The target is a peptidoglycan binding-like domain-containing protein from Streptomyces.

Target sequence: MPTSPASRTTPAVAPVLRRGDHGPQVAELQLRLWQLDLYDGRVDGVYTRTVEDAVRSYQLARGIGDDTLGVYGAATRASLESETSEP

Starting binder sequence: ITLETLKRLLKKNLKPKTFRRIFLRILRRMKRSGASLAEIRIVVEIFLEAAEANAGSGDDDDDDAAGFIKDLKRALELVKKLEEKEKKKQ

Backbone model:
């Protein structure tokens, strides 16, 4: 049971996602990349090489140097979420 | 896409959000086609020149245009760093 009474902060850090990760946050990433035509594979919640390449392309196009290339970190997430609709 | 076609497309007075979307699509196509980092740098430079030219037109979306120009300058720096890194691995 998530019983955090400390509502004074949002979940402190959204997870950093990278090749090999899986789950609903990866599926959301895939759907957001799909909105920008950067990803056209399966939305299966698996951070594959194809997802990694799409993240690299996005980071390059937006000049995001604060995250490791191919890794979906805080700077990349903030930029992508500002530019896409919640799926 | 050829450079001539790209320059013709960018002569249209495009809004900043349209520029951002076209830039993403072109970079994706170049990367899927195996374009070199040098070829990508040239395209980023063309987009930057076009974006700066459009910002001087007195467009209502100057804040969005300034943001895109900033992104393009950062993208150019990143591509240059990647080019240098690739050369050092050789």
């Amino acid at each position: 049971m998530p019983t955090s009474p400390a509502s004074r902060t949002t979940p402190a850090v959204a997870p950093v996602l990278r090749r090999g990760d899986h789950g609903p946050q990866v599926a959301e990433l895939q759907l957001r990349l799909w909105q920008l035509d950067l990803y056209d594979g399966r939305v299966d919640g698996v951070y594959t090489r194809t997802v990694e390449d799409a993240v690299r392309s996005y980071q390059l196009a937006r000049g995001i140097g604060d995250d490791t290339l191919g890794v979906y970190g805080a700077a990349t997430r903030a930029s992508l979420e500002s530019e896409t609709s919640e799926p | 896409i050829t450079l001539e076609t790209l320059k013709r497309l960018l002569k249209k007075n495009l809004k900043p959000k349209t520029f951002r979307r076209i830039f993403l699509r072109i970079l994706r196509r170049m990367k899927r086609s195996g374009a070199s980092l040098a070829e990508i740098r040239i395209v980023v430079e063309i987009f930057l020149e076009a974006a700066e030219a459009n910002a001087g037109s007195g467009d209502d979306d100057d804040d969005d245009a300034a943001g895109f120009i900033k992104d393009l300058k950062r993208a150019l720096e990143l591509v240059k760093k990647l080019e240098e890194k690739e050369k050092k691995k050789q």

Every structure and effect on binding described here is a computational prediction rather than a measurement.

## Mutant 1: L78N

Problem: Is L78N predicted to bind less well than the template (the best design so far, here the starting binder)?

Solution: Yes, far less well. L78, in binder helix 4, rests against target L60 and G63. With asparagine, no bound arrangement is reliably predicted. The starting design may depend on this nonpolar contact, which a polar amide replaces poorly.

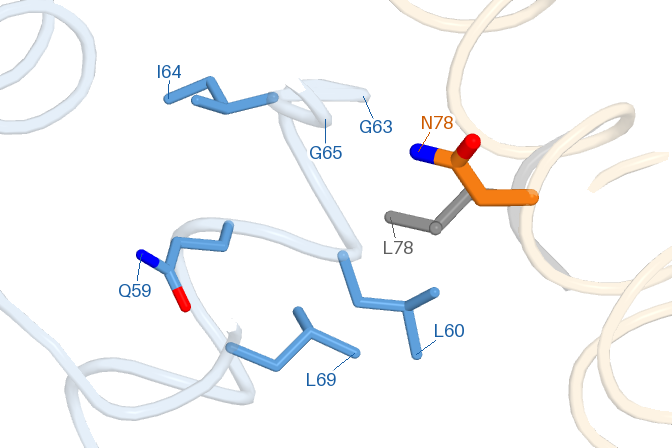
L78N, overlaid on the earlier pose near target L60, G63 and I64, with the old side chain gray, the new one orange and target residues blue. Each close-up shows one of several predicted models, with close polar atoms joined by dashes; the discussion ignores those that don't recur across predictions.

## Mutant 2: K31V

Problem: Is K31V, in binder helix 2, likely to harm binding?

Solution: No, it is likely to help greatly. Lysine meets target S57, whereas valine also lies against D53 and R56. A compact, uncharged side chain probably suits this helical surface better than a positive one near R56. Binder L27, A75 and L78 gain contacts with target L60, A61 and I64, respectively, though binder R20 and R74 lose some. This mutant becomes the template.

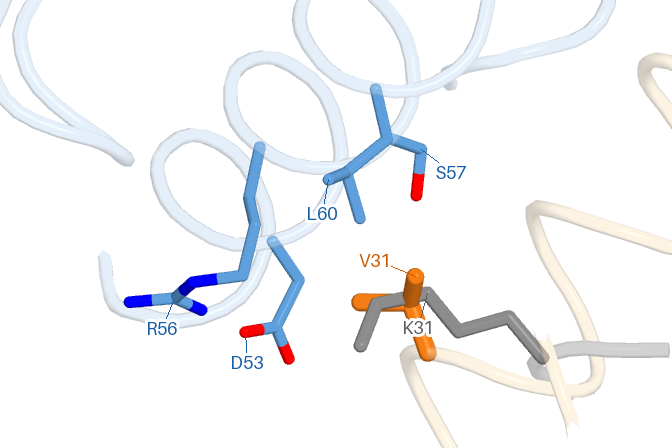
K31V beside target D53, R56 and S57.

## Mutant 3: L78V

Problem: Is L78V expected to retain less affinity than the template?

Solution: Yes, much less. Leucine now spans target L60, G63, I64 and G65, but valine reaches only G63, and binder A75 loses target A61. Valine is nonpolar but apparently too short here.

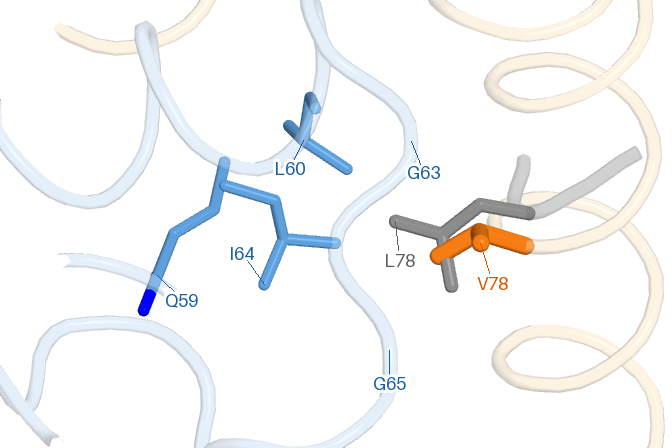
L78V with target L60, G63, I64 and G65.

## Mutant 4: I40V

Problem: Is I40V, in binder helix 3, predicted to bind less well?

Solution: No, about as well. Isoleucine only grazes target L60, so valine probably gives up little by falling out of reach. Binder R21 also loses a salt bridge to target D37. The template stays.

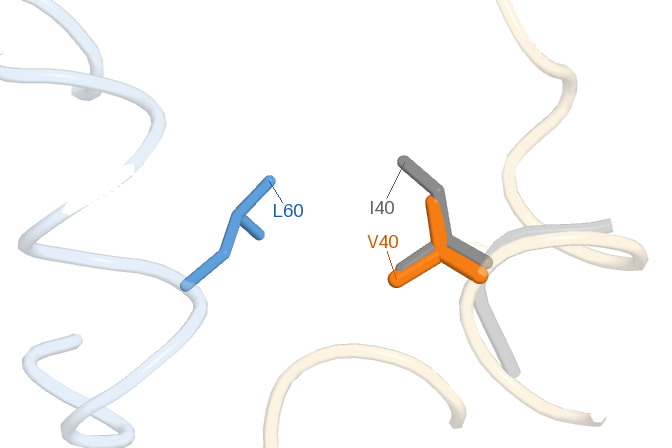
Binder change I40V near target L60.

## Mutant 5: R21K

Problem: Is R21K, in binder helix 2, likely to weaken binding?

Solution: No, it is likely neutral. Arginine hydrogen-bonds to the backbone of target Q35, touches L36 and pairs with D37. Lysine holds none of these consistently, suggesting that they add little. R21 is kept.

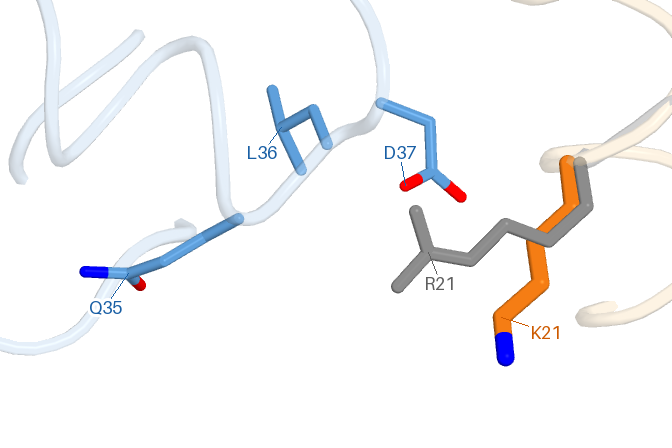
R21K facing target Q35, L36 and D37.

## Mutant 6: F23Y and A75G

Problem: Does the mutant with F23Y and A75G have less predicted affinity?

Solution: Yes, less. In binder helix 2, tyrosine keeps the contact F23 makes with target A61. In helix 4, glycine loses alanine's contact with A61 and only brushes target L60 and G63. Binder L27 also loses L60. Glycine may leave a gap and loosen the helix, but the tyrosine hydroxyl could share the blame.

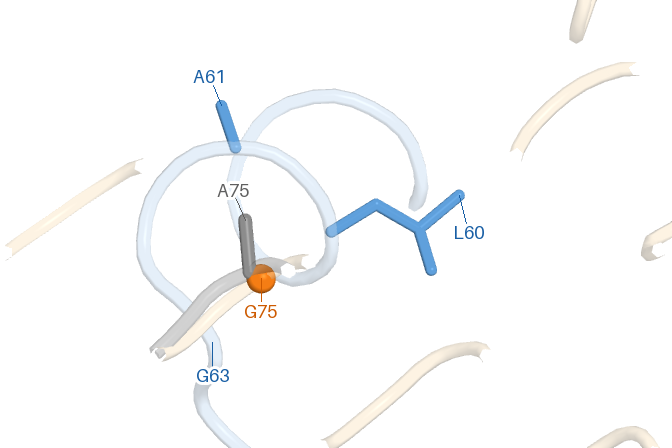
A75G near target L60, A61 and G63.

## Mutant 7: V31K and R32S

Problem: Are V31K and R32S together predicted to give weaker binding?

Solution: Yes, far weaker, with no dependable bound structure. In the template's helix 2, V31 covers target D53, R56 and S57, while R32 skims T50 and D53. Undoing the valine gain of mutant 2 is a plausible cause, although serine's share is unknown.

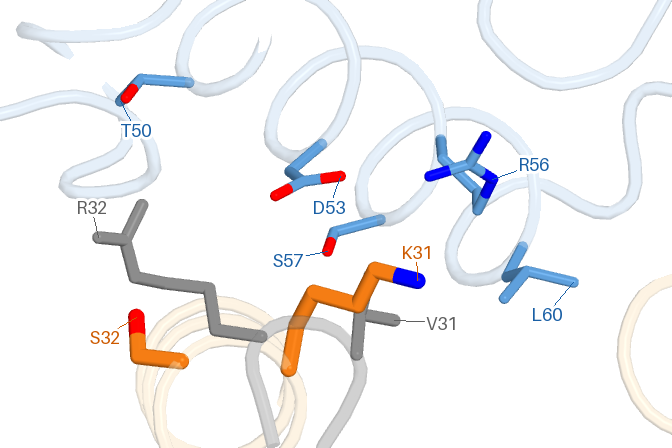
V31K and R32S with target T50, D53, R56 and S57.

## Mutant 8: R74N

Problem: Is R74N, in binder helix 4, likely to harm binding?

Solution: No, it is likely neutral. Both side chains make only glancing contact with target R62 and G63, so length and charge seem to matter little here. The template is unchanged.

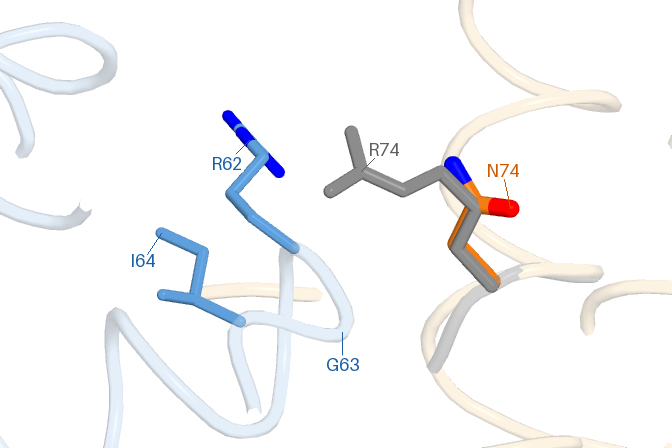
R74N beside target R62 and G63.

## Mutant 9: R28N and L82W

Problem: Is the mutant with R28N and L82W expected to retain less affinity?

Solution: Yes, much less. In binder helix 2, asparagine keeps target L38 and hydrogen-bonds to S57, but loses arginine's salt bridge to D40 and hydrogen bond to the D37 backbone. In helix 4, tryptophan presses against target L60 and L69, which leucine scarcely reaches, while binder L78 loses L60 and A75 loses target A61. Lost charge pairing, crowding by tryptophan or both could be responsible.

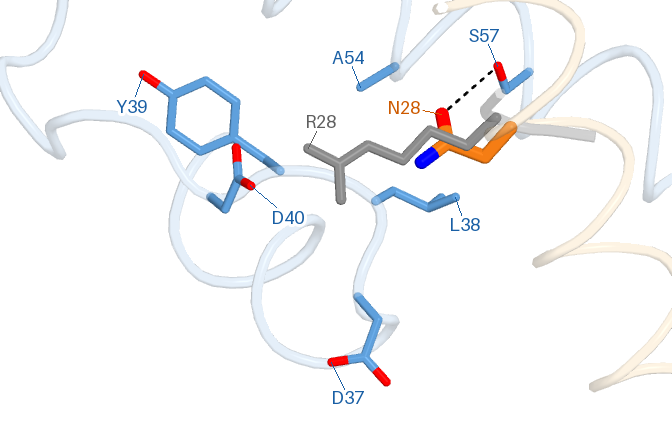
R28N among target D37, L38, D40 and S57.

## Mutant 10: V79Y

Problem: Is V79Y, in binder helix 4, predicted to bind less well?

Solution: Yes, less well. Valine hardly reaches target L60, whereas tyrosine lies against it and hydrogen-bonds to its backbone. However, binder L78 loses L60 and A75 loses target A61. The large ring seems to displace contacts more useful than those it adds.

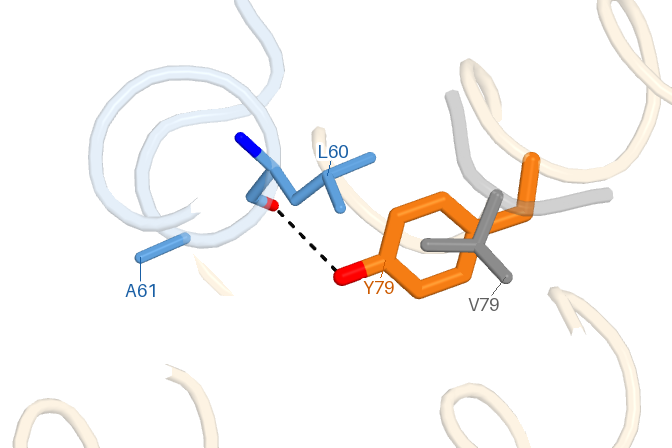
V79Y next to target L60 and A61.

## Mutant 11: F23H and L24M

Problem: Are F23H and L24M, in binder helix 2, likely to harm binding?

Solution: Yes, they are likely harmful. Histidine loses phenylalanine's contact with target A61. Methionine keeps leucine's contact with target L38 and adds A61, while binder L27 loses target L60. A smaller, more polar ring may suit this nonpolar patch poorly, but neither change is tested alone.

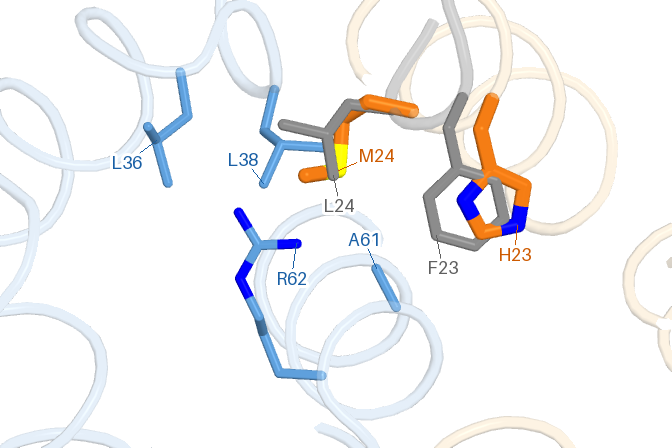
F23H and L24M with target L36, L38 and A61.

## Mutant 12: L27I and R28K

Problem: Does the mutant with L27I and R28K retain less predicted affinity?

Solution: No, it is predicted to hold more. In binder helix 2, isoleucine trades leucine's contacts with target L60 and A61 for S57. Lysine preserves arginine's hydrogen bond to the target D37 backbone, contact with L38 and salt bridge to D40. The contacts do not clearly explain the gain, and neither change can be credited alone. Both enter the template.

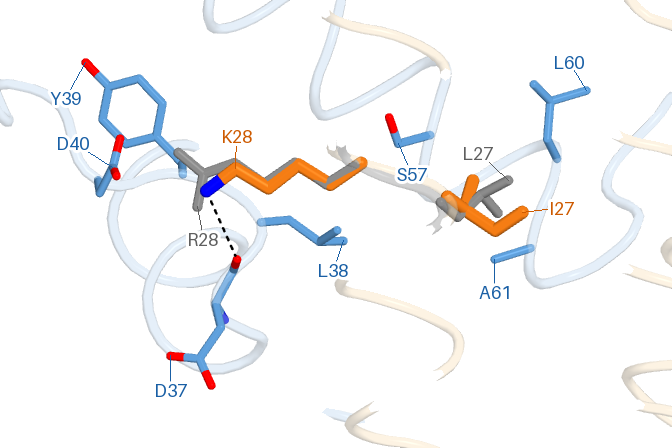
L27I and R28K with target D37, L38, D40, S57, L60 and A61.

## Mutant 13: L78P

Problem: Is L78P predicted to bind less well than the template?

Solution: Yes, far less well. Of leucine's contacts with target L60, G63, I64 and G65, proline keeps only a faint one with G65, and binder A75 loses target A61. Proline also lacks a backbone NH and probably distorts helix 4.

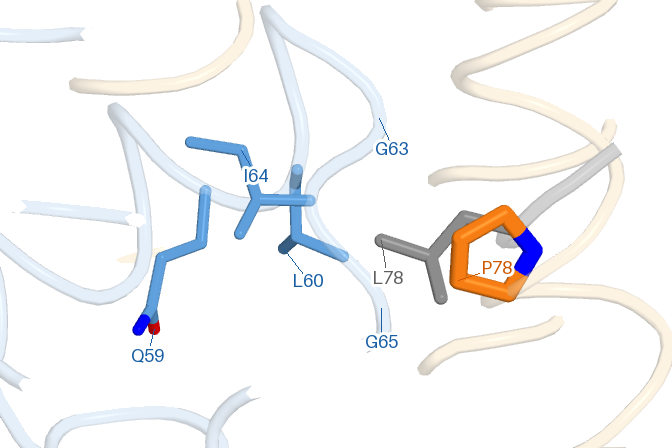
L78P opposite target L60, G63, I64 and G65.

## Mutant 14: R20D

Problem: Is R20D, in binder helix 2, likely to weaken binding?

Solution: No, it is likely beneficial. Arginine sits near the like charge of target R62, whereas aspartate forms a salt bridge with it. Replacing repulsion with attraction probably outweighs the new closeness to negative target E83. Binder R21 also regains its salt bridge to target D37. R20D joins the template.

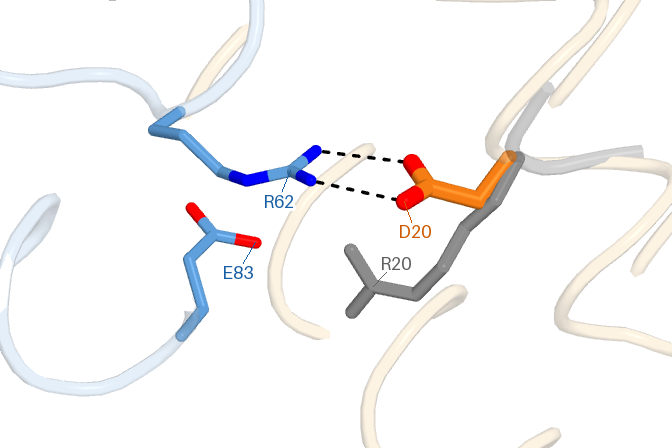
R20D near target R62 and E83.

## Mutant 15: D71Y and L78N

Problem: Is the mutant with D71Y and L78N, both in binder helix 4, expected to retain less affinity?

Solution: No, about the same. Tyrosine loses aspartate's salt bridge to target R62 but stays against it and hydrogen-bonds to E83. Asparagine keeps only G63 of leucine's target contacts. Given mutant 1, either tyrosine compensates or the improved template depends less on L78. Neither change is kept.

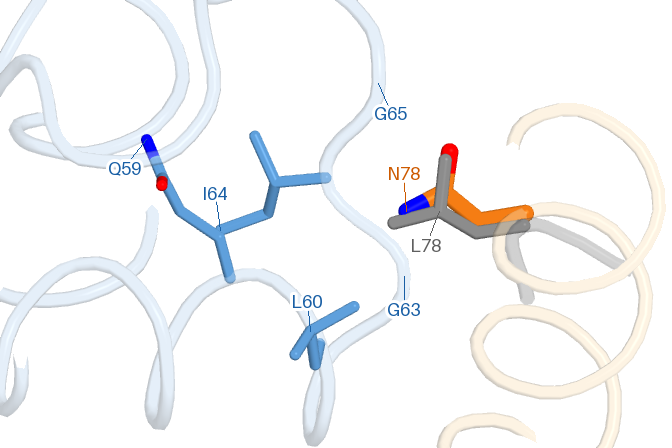
L78N with target L60, G63, I64 and G65.

## Mutant 16: R25T

Problem: Is R25T, in binder helix 2, predicted to bind less well?

Solution: No, about as well. Threonine loses arginine's contact and salt bridge with target D37. As with binder R21, pairing with this side chain appears dispensable. R25 remains in the template.

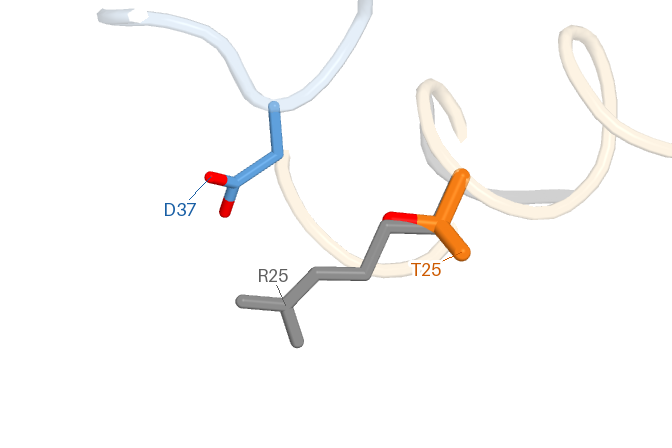
R25T near target D37.

## Mutant 17: D71Y

Problem: Is D71Y alone likely to harm binding?

Solution: No, it is likely neutral. The ring's contact with target R62 may offset the lost salt bridge. Since tyrosine brings no gain alone, the tolerance of L78N in mutant 15 may owe more to the improved template. D71 is kept.

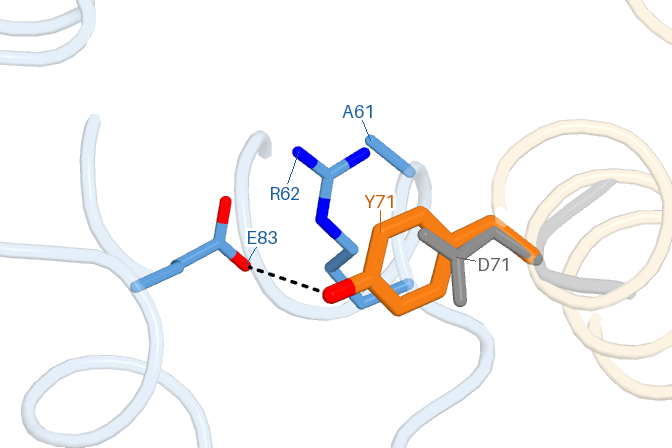
D71Y beside target A61, R62 and E83.

## Mutant 18: K81R

Problem: Does K81R, in binder helix 4, leave less predicted affinity?

Solution: No, about the same. Lysine has no lasting contact with the target, and arginine just grazes its G65, probably too lightly to matter. The template stands.

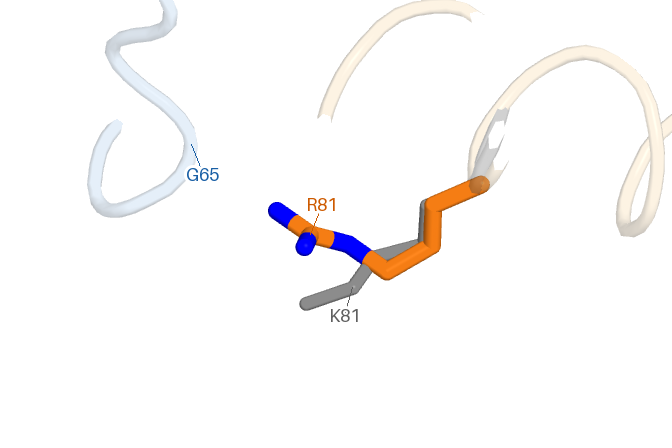
K81R near target G65.

## What the predictions favor

The best design is mutant 14, which carries R20D, L27I, R28K and K31V and is predicted to bind far better than the starting binder.

Final sequence: ITLETLKRLLKKNLKPKTFDRIFLRIIKRMVRSGASLAEIRIVVEIFLEAAEANAGSGDDDDDDAAGFIKDLKRALELVKKLEEKEKKKQ

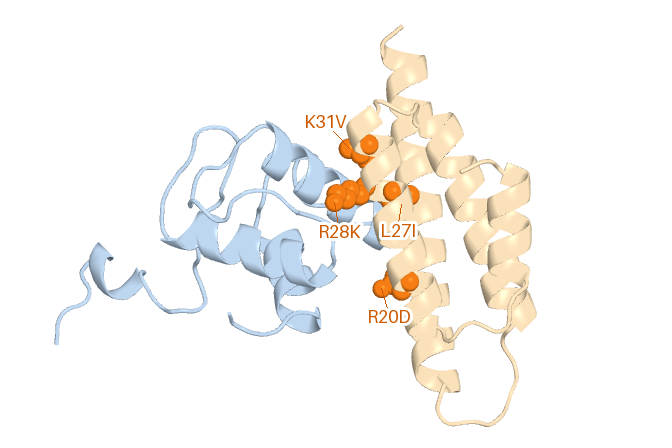
The final complex, with the target pale blue, the binder pale orange and side chains that differ from the start as orange spheres.

Binder helices 2 and 4 carry the modelled interface. In helix 2, the predictions favor compact, nonpolar valine at 31 against target D53, R56 and S57, and a negative charge at 20 opposite target R62. They favor I27 and K28 as a pair, meeting target S57, L38 and D40. Nonpolar F23 and L24 are worth keeping against target A61, L36 and L38.

In helix 4, they favor leucine at 78 across target L60 and the G63–G65 loop, with A75 against target A61. Valine and proline at 78 fare badly, and asparagine is tolerated only in the improved template alongside D71Y. Binder positions 21, 25, 40, 71, 74 and 81 accept the changes tried.

The predictions argue against lysine at 31, arginine at 20 and a bulky ring at 79. Evidence from paired changes also cautions against tryptophan at 82, glycine at 75 and losing the positive charge at 28.